How does a protein grip a surface that mixes greasy side chains with charged ones? The site considered here, on a DUF1488 domain-containing protein from Herbaspirillum, sets phenylalanines, a methionine and a leucine among arginines, a glutamate and small polar residues. A binder has to cover the nonpolar groups without stranding charges or hydrogen-bonding groups away from water.

Target sequence: MDIEVMGQYEIVLEAFSNLSNTGWMPFVTIYRGRSSSRRSICVVQRQRVETNLPAHSREQAIEAARAFAAQRIGNGRL

Starting binder, a nanobody of 125 residues: QVQLVESGGGVVQPGRSLRLSCAASGSISRISSMGWYRQAPGKQRELVASISIGDGSTNYADSVKGRFTISRDNSKNTMYLQMNSLKPEDTAVYYCYAEVKVRLRSGGYFPFDYWGQGTQVTVSS

Structure prediction before any mutation:
Amino acid sequence: MDIEVMGQYEIVLEAFSNLSNTGWMPFVTIYRGRSSSRRSICVVQRQRVETNLPAHSREQAIEAARAFAAQRIGNGRL
Amino acid sequence: QVQLVESGGGVVQPGRSLRLSCAASGSISRISSMGWYRQAPGKQRELVASISIGDGSTNYADSVKGRFTISRDNSKNTMYLQMNSLKPEDTAVYYCYAEVKVRLRSGGYFPFDYWGQGTQVTVSS
């Protein structure tokens, strides 16, 4: 589990092995505000990041989740 | 929508057995595969076992092979994890997981995923 800050947002990045144990599933959660604050609001509930090709490593899955979060925050599609 | 509810967790001594259940409800006819994941404190969530609904094929983590058995009762839409010869290292929250793959006209699949809330398994003296 990786937690990163993007402007006013905190993002939680996760990667789990898929059911066939052949690749990795990326997941993302996005909060507005610090996750430790009572004012923090979950603006993107934990969801699987869709990719065209399965990630071959945990690191590749984390990068895909990070890219998804950056795109959602940058486009305002929260 | 698919909802998953786990049960059967508890506190047991090493060497004992537990059976976990995961009841699936909602739009369950399209579930393609199900499985169990576990997460111990401070560790990453890891795959324990999985079962394909179509052909019944199974997959197990090396750490549980020969001790754990995944199965499914189609009539009850319930998946089970029989956990034998439990060790302290098996202590974790166990999560049920289901995947729905919807065939696209383009020939690919669109996956949906669903998680249960988890059930605690504690193996200690």
């Amino acid at each position: 589990m990786d937690i990163e800050v993007m402007g006013q947002y905190e993002i939680v990045l996760e990667a789990f092995s898929n059911l066939s144990n052949t690749g990795w599933m990326p997941f993302v959660t996005i909060y507005r505000g610090r996750s430790s604050s009572r004012r923090s609001i979950c603006v993107v509930q934990r969801q699987r990041v869709e990719t065209n090709l399965p990630a071959h490593s945990r690191e590749q899955a984390i990068e895909a989740a990070r890219a998804f979060a950056a795109q959602r925050i940058g486009n305002g599609r929260l | 929508q698919v909802q998953l509810v786990e049960s059967g967790g508890g506190v047991v001594q090493p060497g004992r057995s537990l059976r976990l259940s995961c009841a699936a409800s909602g739009s369950i006819s399209r579930i393609s595969s199900m499985g169990w994941y576990r997460q111990a404190p401070g560790k990453q969530r890891e795959l324990v076992a999985s079962i394909s609904i179509g052909d019944g094929s199974t997959n197990y983590a090396d750490s549980v092979k020969g001790r754990f058995t995944i199965s499914r009762d189609n009539s009850k839409n319930t998946m089970y994890l029989q956990m034998n010869s439990l060790k302290p290292e098996d202590t974790a929250v166990y999560y049920c997981y289901a995947e729905v793959k919807v065939r696209l006209r383009s020939g690919g699949y669109f996956p949906f995923d669903y998680w249960g809330q988890g059930t605690q398994v504690t193996v200690s003296s």

Numbering runs sequentially along each chain and follows no antibody scheme. All structures and outcomes here are computed predictions, untested by experiment.

In the starting model, the binder's framework residues Y37 and L47 and its CDR2 residue S50 gather around target L19, while framework W115 lies against target F16 and F27. From CDR3, Y97 touches target L19 and M25, and E99 forms a salt bridge with target R48. Each candidate carries one mutation in the binder and is compared with the best design so far.

## Candidate 1: position 33

Q: What does S33→G do in CDR1?

A: It is predicted to strengthen binding. The serine only grazes target L19, and the glycine does the same. Elsewhere, the hydrogen bond from binder Y97 to target R48 drops out, so the contacts do not explain the gain. Removing the side chain may ease crowding or let the backbone settle differently. G33 is carried forward.

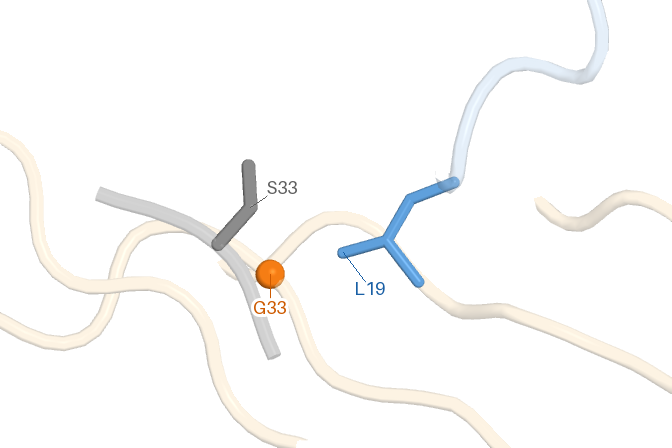
S33→G beside target L19, with the old side chain in gray, the new residue in orange and the target in blue. Dashes in these pictures mark polar contacts in a single prediction; the description keeps to bonds found in a majority of the models.

## Candidate 2: position 33

Q: How does G33→L fare?

A: Computed binding goes down sharply. Glycine sits at the very edge of target L19, and with leucine in its place the complex cannot be modelled with confidence. Two leucines might seem natural partners, but a nonpolar contact helps only if it fits, and there is probably too little room here. G33 stays.

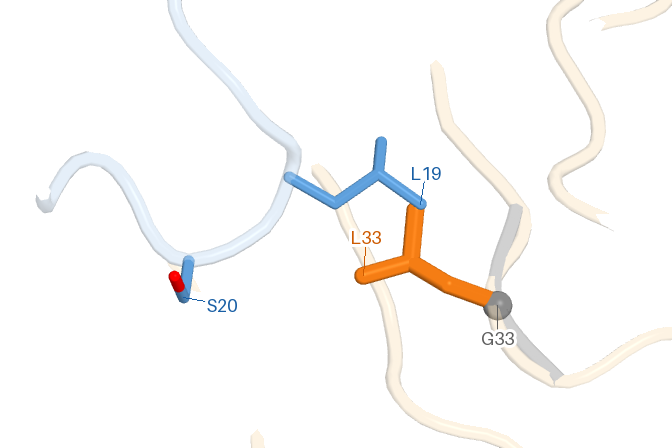
G33→L laid onto the earlier design's pose, with target L19 and S20.

## Candidate 3: position 102

Q: What follows from V102→I in CDR3?

A: Predicted binding is essentially unchanged. Neither valine nor the slightly larger isoleucine keeps any consistent contact with the target. A hydrogen bond appears between binder N59 and the backbone of target S20, but brings no clear benefit. V102 is retained.

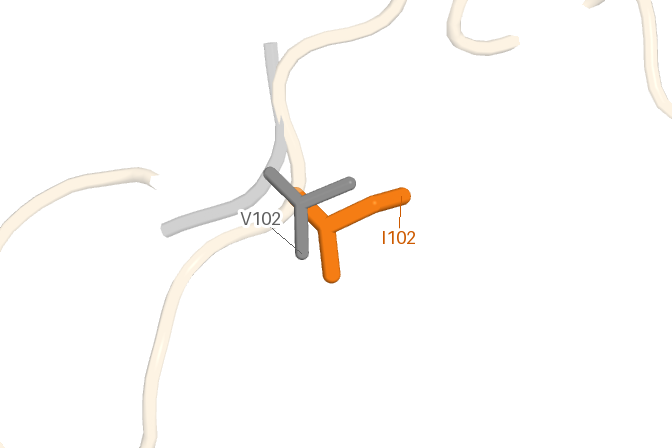
V102→I, with no target residue near enough to be drawn.

## Candidate 4: position 97

Q: What is the effect of Y97→N in CDR3?

A: This candidate scores far below the best design so far. The tyrosine rests against target L19 and M25, whereas the asparagine variant has no reliable docked position. A short polar amide presumably cannot replace a broad ring against these nonpolar side chains. Y97 stays.

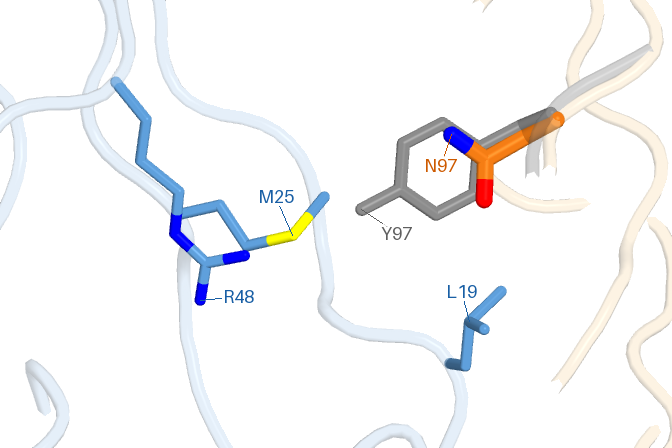
Y97→N placed on the earlier design's pose, with target L19, M25 and R48.

## Candidate 5: position 111

Q: How does P111→F in CDR3 compare?

A: Predicted binding is improved. Proline scarcely reaches target R48, but phenylalanine lies against it, and binder E99 gains a contact with target L19. An aromatic ring suits arginine, since it can cover the carbon chain or interact with the flat, positively charged guanidinium group. That added contact is a plausible source of the gain. F111 is carried forward alongside G33.

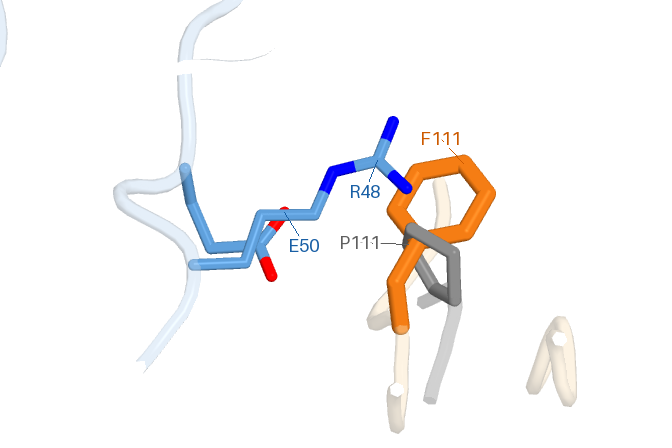
P111→F with target R48 and E50.

## Candidate 6: position 59

Q: What happens with N59→Y in CDR2?

A: The two designs score about level. Asparagine hydrogen-bonds to the backbone of target L19 and touches S20. Tyrosine instead touches and hydrogen-bonds to target N21, while binder L47 picks up a contact with target S17. One set of contacts along this loop seems to be traded for another of similar worth. N59 is kept.

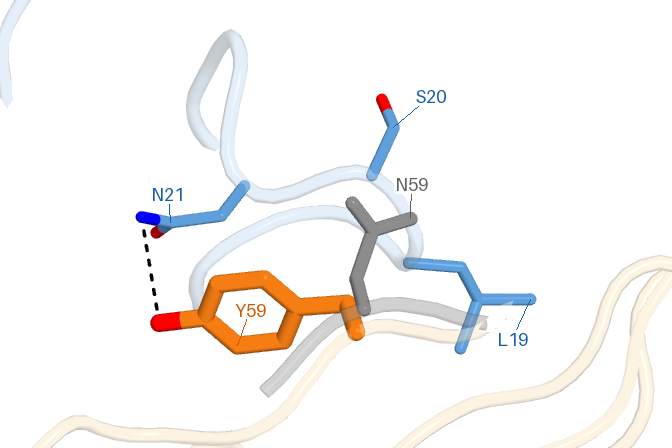
N59→Y beside target L19, S20 and N21.

## Candidate 7: position 113

Q: What does D113→E do in CDR3?

A: It is predicted to weaken binding. Aspartate sits against target F27 and R48 and forms a salt bridge with the arginine. Glutamate still touches both, but the salt bridge gives way to a hydrogen bond with the backbone of R48. The charge is the same, so the longer side chain probably fits this spot less well. The mutation is dropped.

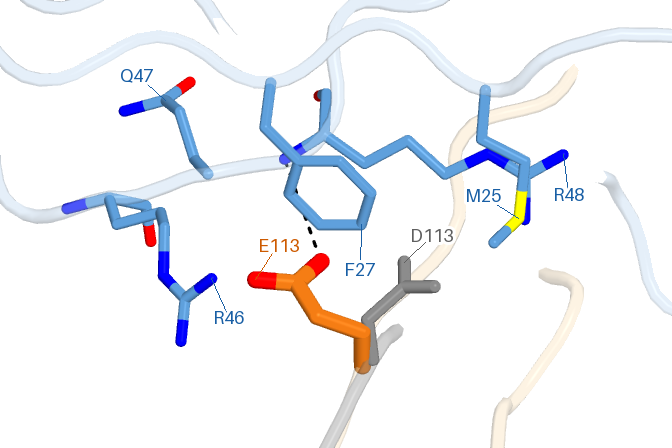
D113→E among target M25, F27, R46, Q47 and R48.

## Candidate 8: position 33

Q: What comes of G33→P?

A: This candidate is inferior by the score. Proline presses on target L19, which glycine only brushes, but two CDR3 contacts disappear: binder F110 with target E50, and binder F111 with target R48. The bulk or stiffness of the proline ring may shift how the binder sits, so that a local gain costs more elsewhere. G33 stays.

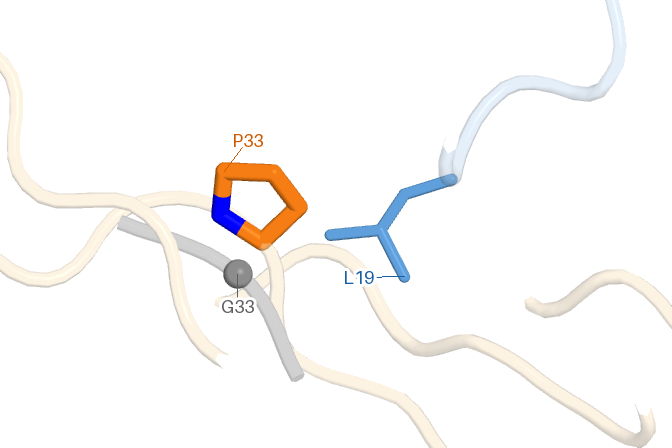
G33→P next to target L19.

## Candidate 9: position 33

Q: How does G33→L behave with F111 in place?

A: Predicted binding is greatly reduced. The faint contact between glycine and target L19 again gives way to a complex that cannot be placed with confidence. The added CDR3 ring does not make up for what looks like crowding at position 33, and glycine is kept.

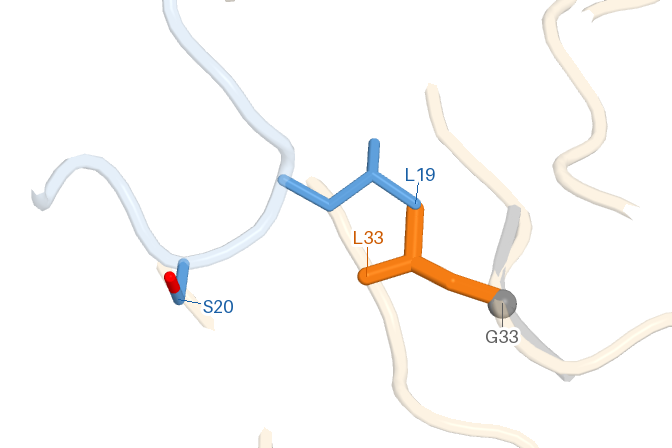
G33→L overlaid on the earlier design's pose, with target L19 and S20.

## Candidate 10: position 50

Q: What is the result of S50→L in CDR2?

A: Computed binding drops steeply. Serine both nestles against target L19 and hydrogen-bonds to its backbone, while the leucine variant yields no trustworthy arrangement. Leucine has no hydroxyl and needs more space, and either could account for the loss. S50 stays.

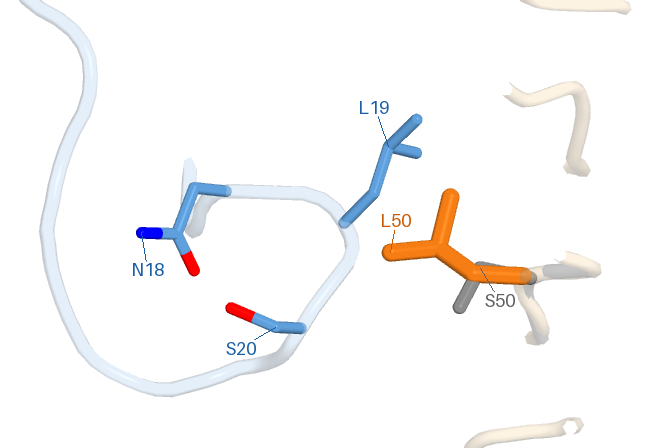
S50→L laid onto the earlier design's pose, with target N18, L19 and S20.

## Candidate 11: position 50

Q: And what of S50→Y?

A: It scores far below the best design so far. Serine's close fit and backbone hydrogen bond at target L19 give way to an uncertain binding mode. Tyrosine has a hydroxyl, but holds it at the far end of a large ring. Together with the leucine result, this suggests that the position needs a small side chain, ideally with a polar group close to the backbone. S50 is retained.

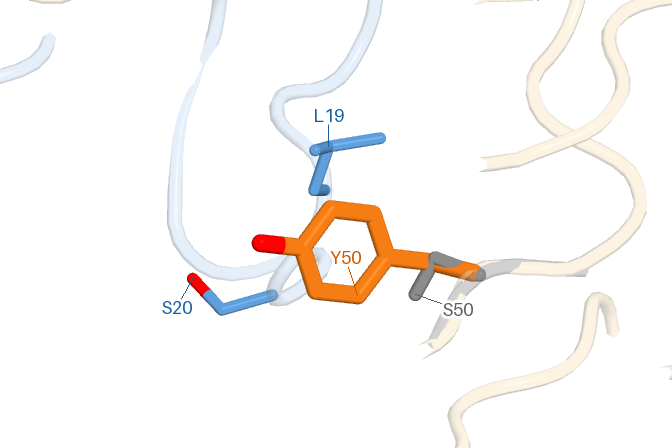
S50→Y set on the earlier design's pose, with target L19 and S20.

## Candidate 12: position 97

Q: How does Y97→V turn out?

A: It is predicted to weaken binding greatly. In the best design so far, the tyrosine contacts target L19 and M25 and once more hydrogen-bonds to R48. With valine, no dependable complex emerges. Since a small nonpolar residue fares as poorly as a small polar one, the reach and breadth of tyrosine probably matter, perhaps along with its hydroxyl. Y97 stays.

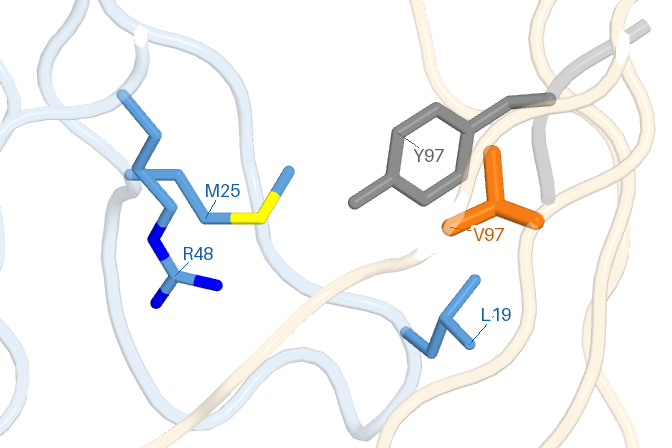
Y97→V with target L19, M25 and R48.

## Candidate 13: position 113

Q: What is the effect of D113→G?

A: Computed binding goes up. The aspartate's salt bridge to target R48 is lost, and glycine only skims F27 and R48, but binder W115 gains a contact with target R46. Removing the side chain may let this end of CDR3 settle more comfortably. It also avoids the cost of stripping water from a carboxylate, which a salt bridge does not always repay, and binder E99 is still there to pair with R48. G113 is carried forward with G33 and F111.

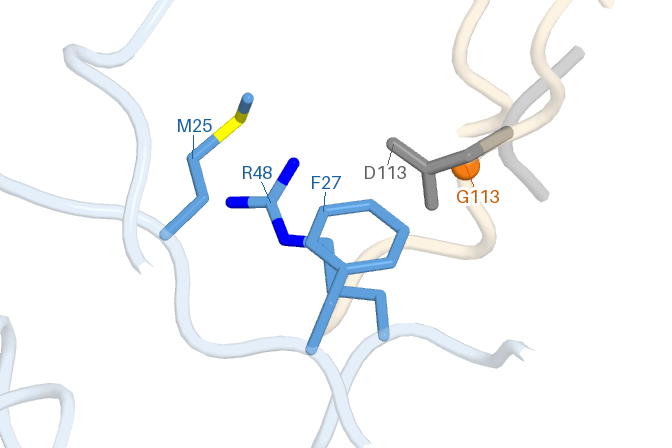
D113→G with target M25, F27 and R48.

## Candidate 14: position 111

Q: How does F111→G compare?

A: Predicted binding is reduced. The ring's contact with target R48 is replaced by a hydrogen bond from the glycine backbone to that residue, and binder F110 gains a contact with target V49. These apparently do not make up for the ring. Phenylalanine has now outscored both proline and glycine, which supports the value of covering the arginine. F111 stays.

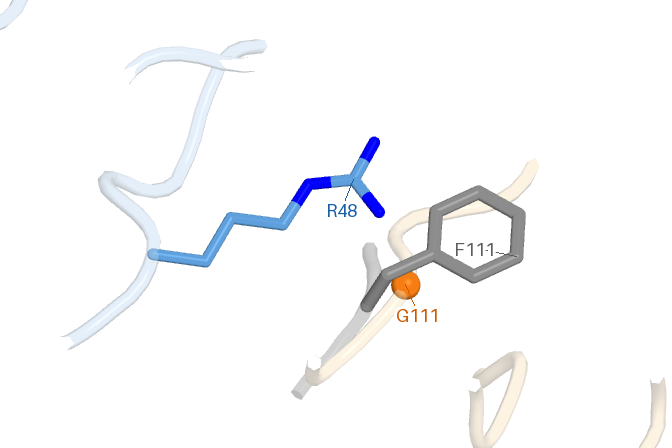
F111→G beside target R48.

## Candidate 15: position 59

Q: What does N59→L do?

A: Computed binding hardly moves. In the current model, asparagine makes only glancing contact with target L19, S20 and N21, while leucine rests more fully against S20 and N21. With an amide, an aromatic ring and an aliphatic side chain all scoring alike, this looks like a tolerant position at the rim of the interface. N59 is kept.

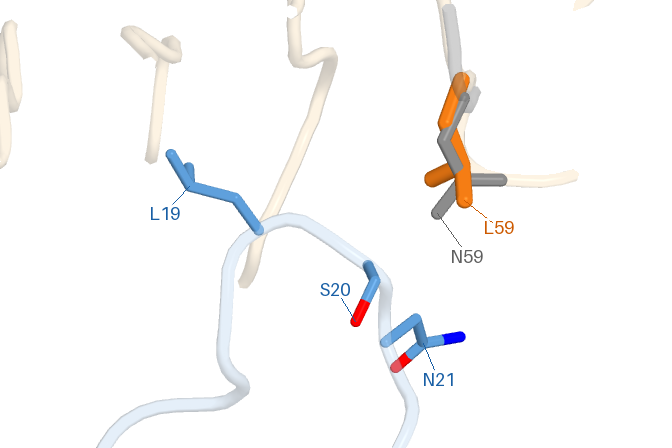
N59→L near target L19, S20 and N21.

## Candidate 16: position 33

Q: What happens to G33→L when both F111 and G113 are present?

A: The candidate is far inferior by the score. Glycine still lies just within reach of target L19, and leucine again leaves the docking unresolved. The same result in each background points to a local shortage of space that these CDR3 mutations do not relieve. G33 stays.

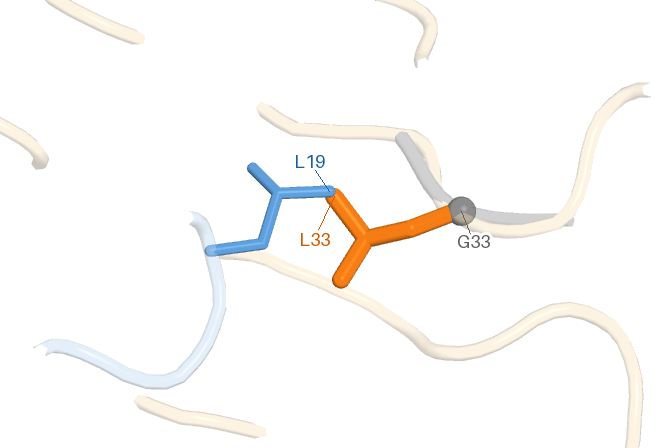
G33→L superimposed on the earlier design's pose, with target L19.

## Candidate 17: position 113

Q: What follows from G113→P?

A: Predicted binding falls a long way. Glycine lightly touches target F27 and R48, whereas the proline variant has no convincing fit to the target. Proline adds a ring, restricts the backbone and removes its amide hydrogen, any of which could disturb this stretch of CDR3. G113 is retained.

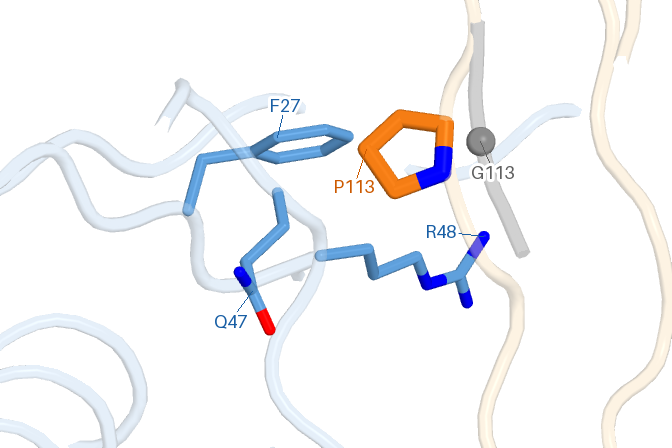
G113→P laid onto the earlier design's pose, with target F27, Q47 and R48.

## Candidate 18: position 113

Q: How does G113→F fare?

A: It scores well below the best design so far, by a large margin. Glycine's slight contact with target F27 and R48 gives way to a complex too uncertain to interpret. A ring could in principle suit both neighbors, but glycine beats aspartate, aspartate beats glutamate, and proline and phenylalanine both do poorly. Limited room and a need for backbone freedom would explain that pattern. G113 stays.

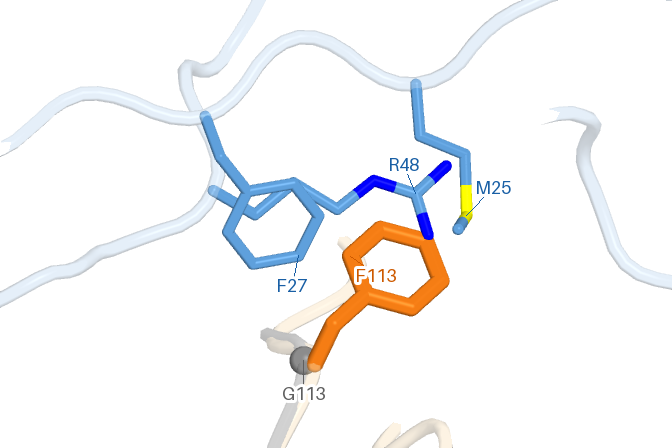
G113→F placed on the earlier design's pose, with target M25, F27 and R48.

## What the target asks of a binder

The best design overall is candidate 13, carrying S33→G/P111→F/D113→G. It scores far above the starting nanobody, although its interface is predicted with only moderate confidence.

Final sequence: QVQLVESGGGVVQPGRSLRLSCAASGSISRISGMGWYRQAPGKQRELVASISIGDGSTNYADSVKGRFTISRDNSKNTMYLQMNSLKPEDTAVYYCYAEVKVRLRSGGYFFFGYWGQGTQVTVSS

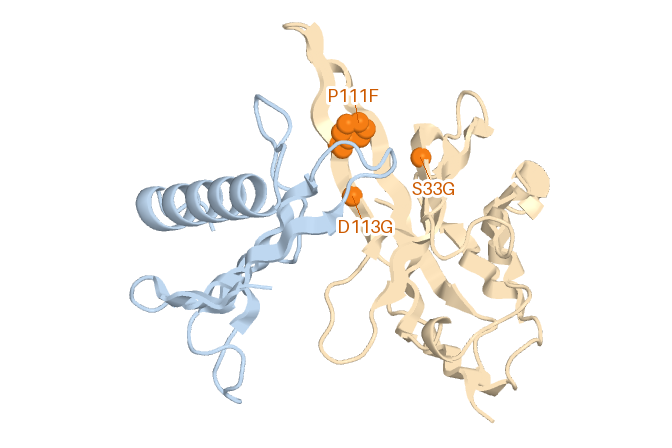
The whole final complex, with the target in pale blue, the binder in pale orange and the side chains that differ from the start as orange spheres.

The predictions favor a close fit around target L19. Binder Y37, L47, S50, Y97 and E99 all touch it, with S50 hydrogen-bonding to its backbone and Y37 to the backbone of target S17. Position 50 does best with the small, polar serine, position 97 with a tyrosine that also reaches target M25 and R48, and position 33 with glycine.

At target R48, the models favor an aromatic ring at binder position 111, alongside the salt bridge from E99, with glycine at 113 preferred to another acidic residue. Binder W115 covers target F16, F27 and R46, binder F110 meets target E50, and framework Q44 and R45 touch target R58 and F16, respectively. Of the contacting residues, Y37, Q44, R45, L47, E99, F110 and W115 were never mutated, so their importance is inferred from the models alone. The mutations at positions 59 and 102 make little difference.

The predictions argue against bulk at binder positions 33, 50 and 113, against proline at 33 and 113, and against giving up the rings at 97 and 111. They favor aromatic side chains where there is room to lie against the target, and small residues where the fit appears tight.